# Editing a nanobody against a T9SS domain protein

The target was the T9SS C-terminal target domain-containing protein from Chryseotalea sanaruensis.

Target sequence: MTNARSLQITPDCDQFNVKVTVDQNNKVVLEVTGLKGKQLLHLVGNKGFAKQNISEEELNNLGKGSYVLIVIDQKGSENFCQKHVDFTIN

Starting nanobody, numbered sequentially: QVQLVESGGGVVQAGGSLRLSCAASGSTSNILIMAWYRQAPGNVRRLVAAINRRNGKANYEDSVRGRFTISRDNAENTVSLQMNSLKPEDTAIYYCNVPTYDPRADEITFSWGQGTQVTVSS

Modelled complex:
Amino acid sequence: MTNARSLQITPDCDQFNVKVTVDQNNKVVLEVTGLKGKQLLHLVGNKGFAKQNISEEELNNLGKGSYVLIVIDQKGSENFCQKHVDFTIN
Amino acid sequence: QVQLVESGGGVVQAGGSLRLSCAASGSTSNILIMAWYRQAPGNVRRLVAAINRRNGKANYEDSVRGRFTISRDNAENTVSLQMNSLKPEDTAIYYCNVPTYDPRADEITFSWGQGTQVTVSS
């Protein structure tokens, strides 16, 4: 099951799947399948805040707000897949 | 490093049209994808449309499919967004976005423009 959105404009991304859930303790749980290269995480929050190359630990230290996690499978310098997942920290 | 400049925003009545443009400069030779995001008041920046620079394949958020058209001009390193049948819910700051490769970090990073405001009144 996945709650990520995909822009299918790069090849070979159909097997790359992402699911993000937030539990009752505000722990962000990231599930990634079909990763073929280097996993990168970029985060965009409301009010224009953005942080690139965050760790999974950093996802568990977020303040209240609405976020989009951009999960990248970097298969090469010009070959990557990306998925976008919305979540909220209450 | 790539610099991005958006233009073409403005105020328009519902049902109207606008054309946004984004010019890329700097280290543009390895741009594969150019994209438009938008951020409505109080919300996160969300992807609207993207285009593959090499083959011209485009895709769209469902809410704009059929109304918006993304296009590229590779000679000018420019991406445009033709927005037709505009609705009040399309009101947002629109941002150009380009994934770029940073060889020092061996990572894809995002370059963002400063944004251009689109306001659709009823």

All structures and binding effects described here were computed, not measured.

## Step 1: Y to Q at position 101, F to S at position 110

Predicted binding was much weaker than for the starting design. In the binder's CDR3, Y101 had rested against target S77, and F110 against target H42, I70 and I72. The variant could not be placed reliably, perhaps because small, polar serine left that largely nonpolar patch uncovered.

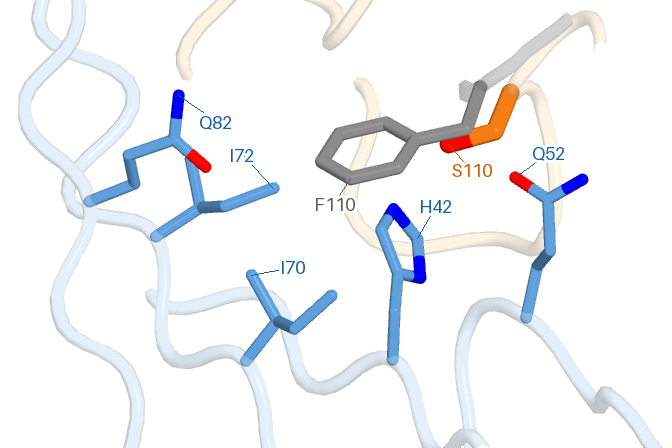
F to S at position 110 (old side chain gray, new orange), overlaid on the earlier pose near target H42, I70 and I72 (blue). These views use one predicted model apiece and draw its polar contacts as dashes; the text counts only contacts that most of the models share.

## Step 2: N to I at position 52, I to E at position 108

These edits were predicted to be very harmful, and no dependable pose emerged. Binder N52, in CDR2, had hydrogen-bonded to the backbone of target I9, which an isoleucine side chain cannot do. Binder I108 had lain against target L40, Q74 and F80, probably a poor setting for a charge.

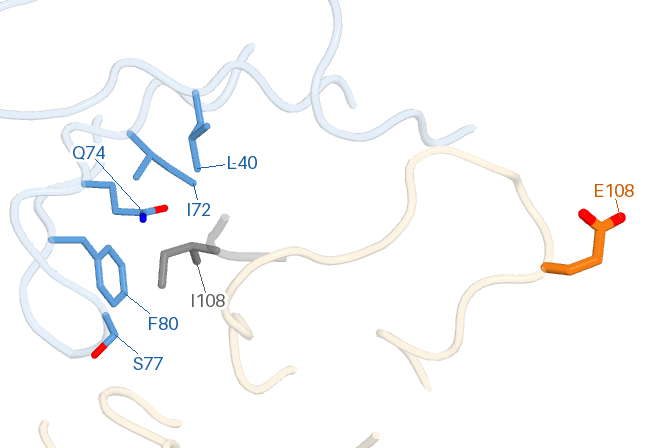
I to E at position 108, overlaid on the earlier pose near target L40, Q74 and F80.

## Step 3: I to T at position 33, I to V at position 108

The pair weakened predicted binding. In CDR1, binder I33 had touched target I9, T10 and F80, whereas threonine reached only I9. Binder V108 kept the backbone bonds to target H42 and Q74 but exchanged L40 for I72. Either smaller side chain may have loosened the fit.

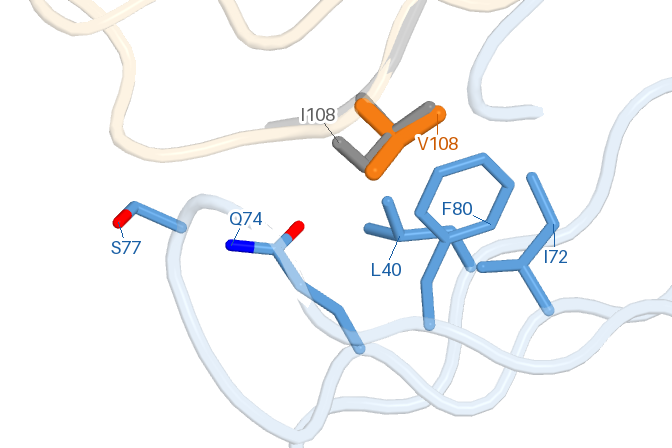
I to V at position 108, with target L40, I72, Q74 and F80.

## Step 4: N to V at position 30, E to Q at position 107

The edits were predicted to be harmless but brought no gain, so the starting design remained the running best. Binder position 30 lost its contact with target E78. Binder Q107 gave up the salt bridge to target K38 while still touching L40 and hydrogen-bonding to N53, suggesting that the charge was dispensable.

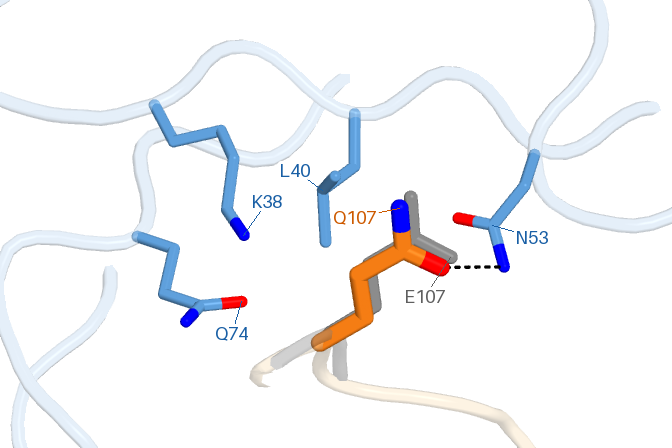
E to Q at position 107, with target K38, L40 and N53.

## Step 5: I to L at position 33, I to Y at position 108

Predicted binding became far weaker. Both binder isoleucines had leaned on target F80, and a differently branched chain or a bulky ring may have disturbed that fit. The new pose was too uncertain to show which.

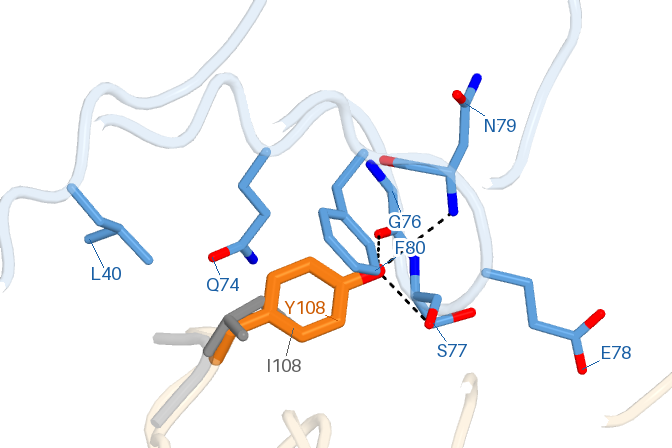
I to Y at position 108, with target L40, Q74 and F80.

## Step 6: A to V at position 50, N to E at position 52

This combination was predicted to be very harmful and gave no trustworthy pose. Binder A50 had only grazed target L7 and I9, while binder N52 had bonded to the I9 backbone. Added bulk or charge may have suited that strip poorly.

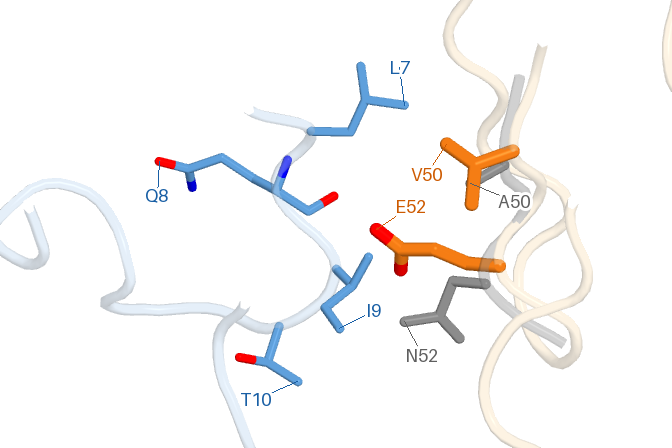
A to V at position 50 and N to E at position 52, with target L7, Q8, I9 and T10.

## Step 7: E to L at position 107, T to V at position 109

Predicted binding was stronger, and both edits entered the running best. Binder L107 lay against target K38, L40 and N53, while neighboring binder D106 took over the salt bridge to K38. Binder V109, like the threonine before it, hardly met target H42 and Q52. The gain plausibly came from adding nonpolar contact while retaining a charge pair, although neither edit was tested alone.

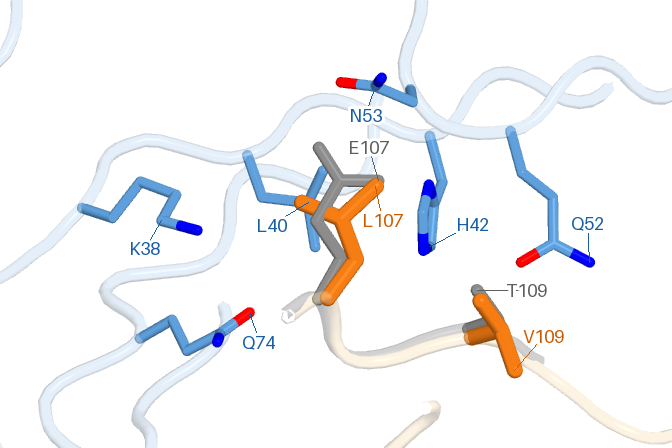
E to L at position 107 and T to V at position 109, with target K38, L40, H42, Q52 and N53.

## Step 8: I to A at position 33, L to F at position 107

Against the new running best, the pair was predicted to be harmful. Binder A33 lost target T10 and F80 and only brushed I9, even as binder L32 settled against target E78 and F80. Binder F107 touched the same residues as leucine, so its ring brought no new partners.

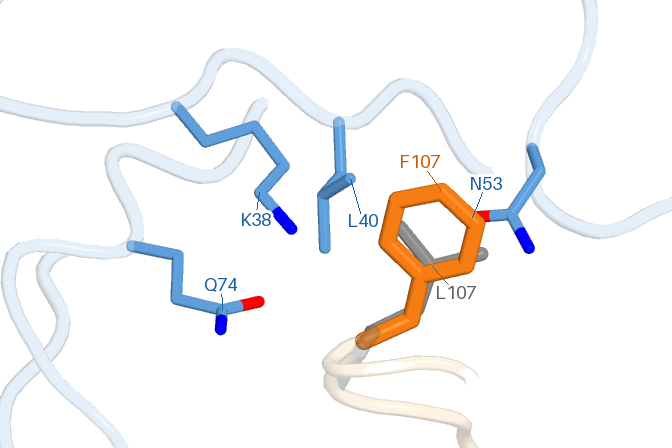
L to F at position 107, with target K38, L40 and N53.

## Step 9: I to N at position 33, D to H at position 106

The result was weaker predicted binding. Binder N33 retained only target F80. Binder H106 kept a backbone bond to target Q74 but lost both the backbone bond and the salt bridge to K38, a likely cost of removing the acid beside that lysine.

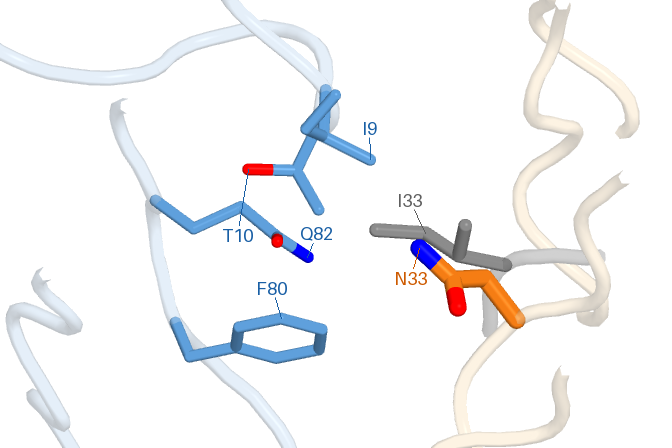
I to N at position 33, with target I9, T10, F80 and Q82.

## Step 10: L to Y at position 32, N to L at position 52

Together these edits were predicted to be harmful. Binder Y32 spread over target T10, E78, N79 and F80, and binder L52 met target I9, where the old residues had made only glancing contact. Binder V44, in the framework, lost touch with target V44, but the contacts did not clearly explain the outcome.

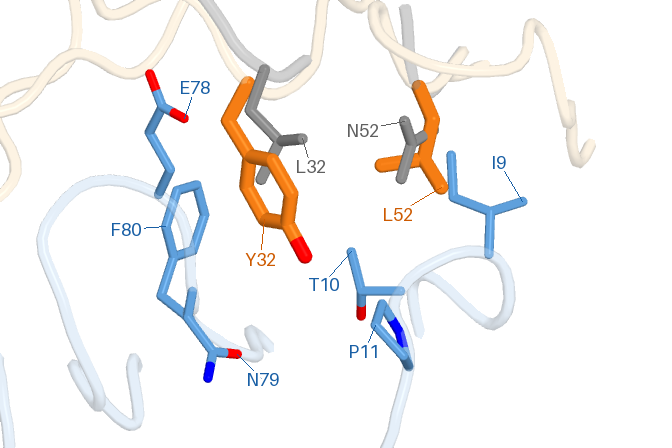
L to Y at position 32 and N to L at position 52, with target I9, T10, E78, N79 and F80.

## Step 11: Y to H at position 101, F to S at position 110

Predicted binding was much weaker, with no reliable pose. Histidine preserved a ring at the binder position that had faced target S77. The serine edit, shared with step 1, again suggested that target H42, I70 and I72 needed a large nonpolar partner.

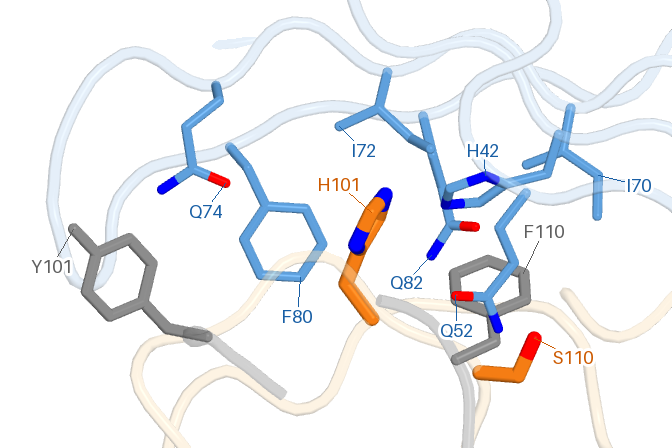
Y to H at position 101 and F to S at position 110, with target H42, I70, I72 and Q74.

## Step 12: Y to F at position 101, L to R at position 107

The model predicted weaker binding. Binder F101 kept target S77 and added Q74, but binder R107 brought a positive charge close to target K38, where repulsion was likely. Binder I108 also lost its backbone bond to target H42.

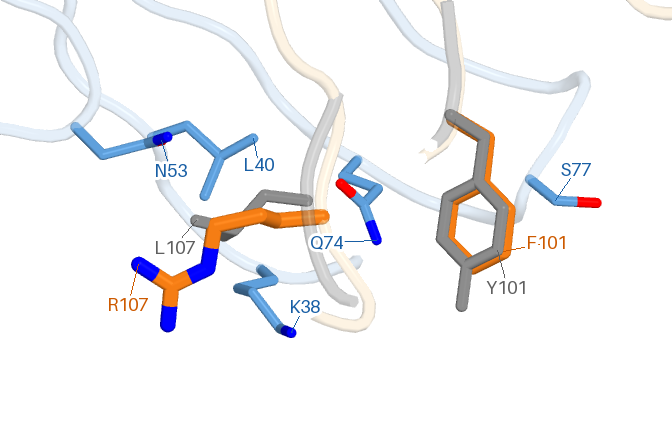
Y to F at position 101 and L to R at position 107, with target K38, L40, Q74 and S77.

## Step 13: I to N at position 33, I to Y at position 108

A large loss in binding was predicted. Binder N33 scarcely reached the target. Binder Y108 hydrogen-bonded to the backbone of target S77 and E78, but gave up F80 and the backbone bond to H42. Binder D106 also lost its bond to target Q74, suggesting that the ring displaced the loop.

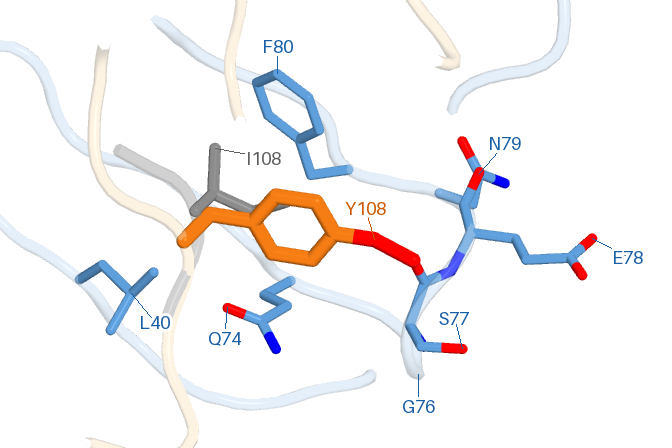
I to Y at position 108, with target Q74, S77, E78 and F80.

## Step 14: D to E at position 106, F to L at position 110

Although conservative, these edits were predicted to be harmful. Binder E106 kept the charge yet lost both links to target K38, so length probably mattered too. Binder L110 covered target H42 and I70 but not I72, and binder V44 lost part of its framework contact.

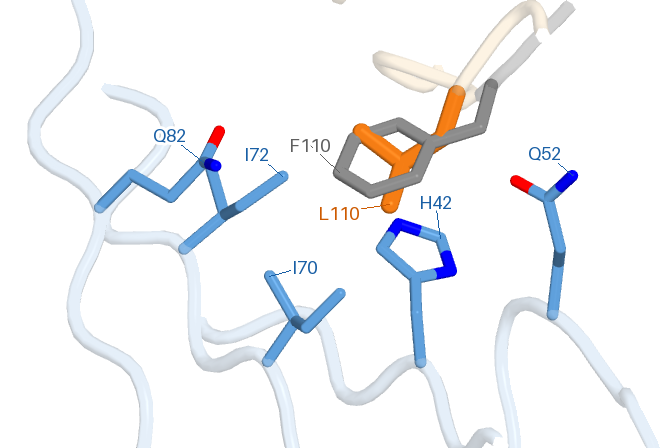
F to L at position 110, with target H42, I70 and I72.

## Step 15: K to T at position 57, I to V at position 108

Predicted binding weakened sharply. Binder position 57 was marginal to the interface with either residue. Binder V108 still touched target Q74 and F80 but lost the backbone bond to H42, and binder L107 left target N53. These modest shifts only partly explained so large a loss.

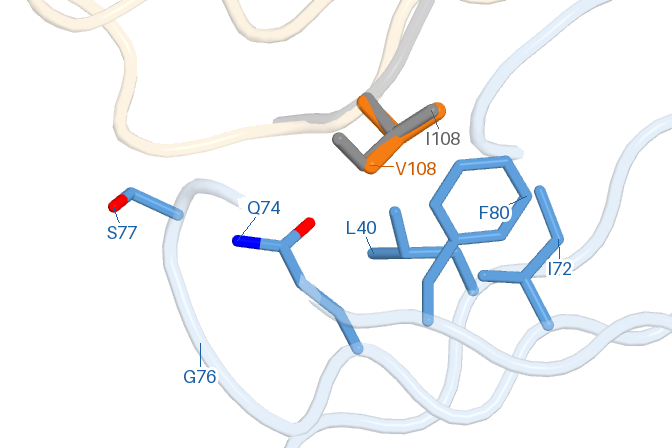
I to V at position 108, with target L40, Q74 and F80.

## Step 16: N to I at position 59, L to A at position 107

This pair was predicted to be very harmful. Binder I59, in CDR2, kept target L7 and added I9. Binder A107, however, reached only target L40, giving up K38 and N53, so lost coverage there was a plausible cause.

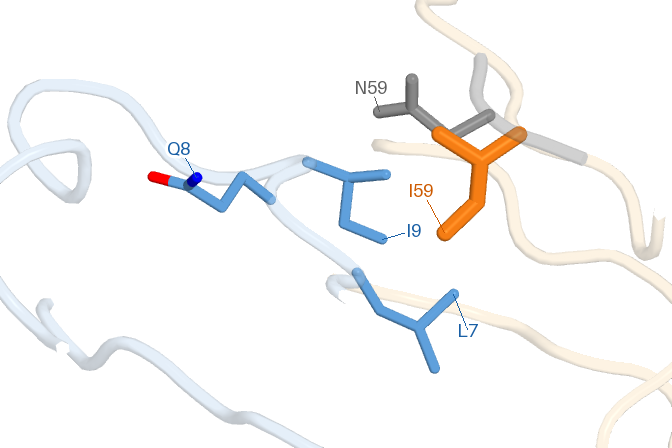
N to I at position 59, with target L7, Q8 and I9.

## Step 17: I to Q at position 33, P to A at position 99

The edits were predicted to be helpful, and both joined the running best. Binder Q33 left target I9 and T10 but kept F80 and hydrogen-bonded to Q82, a bond that the shorter asparagine had not made. Binder A99 touched F80 as proline had, and may have relaxed the base of CDR3.

Binder L32 gained target E78 and F80, and binder W112 gained target V44. Both had also done so in variants with weaker predicted binding, so those contacts alone could not explain the gain.

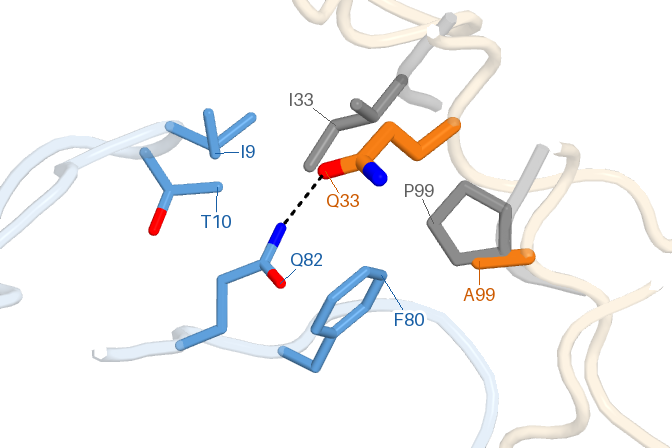
I to Q at position 33 and P to A at position 99, with target I9, T10, F80 and Q82.

## Step 18: K to R at position 57, F to P at position 110

Predicted binding was far weaker than for the updated running best. Both lysine and arginine at binder position 57 merely skimmed target P11. Binder P110 retained target H42 and the backbone bond to Q52 but uncovered I70 and I72, probably the more costly change.

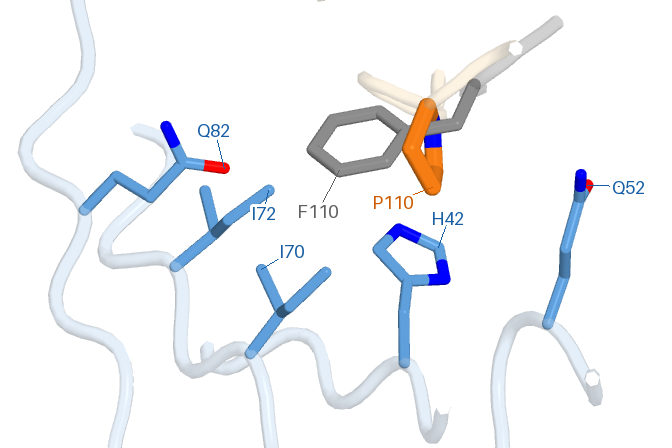
F to P at position 110, with target H42, Q52, I70 and I72.

## Step 19: L to G at position 32, L to I at position 107

The two edits weakened predicted binding. Glycine at binder position 32 lost target E78 and F80, whereas binder I107 matched leucine's contacts with target L40 and N53. The missing CDR1 side chain seemed the likelier cause.

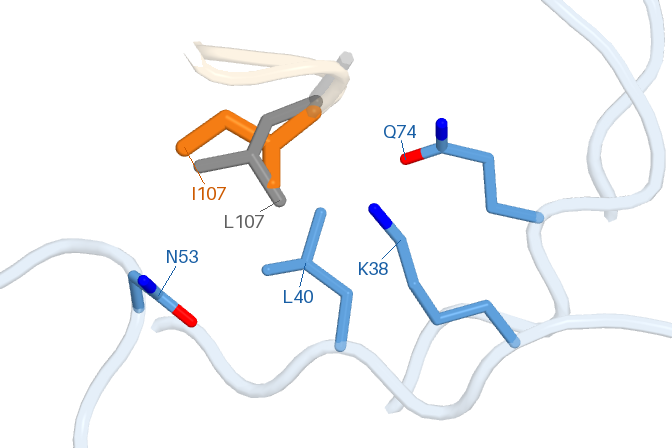
L to I at position 107, with target K38, L40 and N53.

## The resulting design

The best design came from step 17, with a confidently modelled interface and much stronger predicted binding than the start. It carried I to Q at position 33, P to A at position 99, E to L at position 107 and T to V at position 109.

Its sequence was: QVQLVESGGGVVQAGGSLRLSCAASGSTSNILQMAWYRQAPGNVRRLVAAINRRNGKANYEDSVRGRFTISRDNAENTVSLQMNSLKPEDTAIYYCNVATYDPRADLIVFSWGQGTQVTVSS

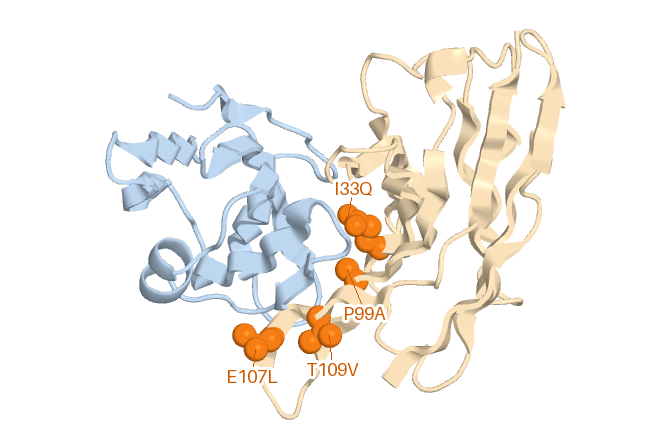
The whole final complex, with the target pale blue, the binder pale orange and the side chains that differ from the start as orange spheres.

## What the target wanted from a binder

Because edits came in pairs, individual preferences remained inferences. The predictions favored a CDR3 held by backbone bonds to target K38, H42, Q52 and Q74. Within it, they favored a short acid at binder position 106 for target K38, leucine at 107 over target L40 and N53, isoleucine at 108 against target Q74 and F80, and phenylalanine at 110 across target H42, I70 and I72.

Around target F80, they favored binder L32, A99 and Q33, whose long polar side chain also reached target Q82. The unedited framework supplied further contacts: binder Y37 and L47 met target H84, binder V44 lay near target V68, and binder R46 and E61 paired with target D86 and R5.

The predictions argued against smaller side chains at binder position 110, any tested replacement at 52, 106 or 108, alanine or a positive charge at 107, and glycine at 32.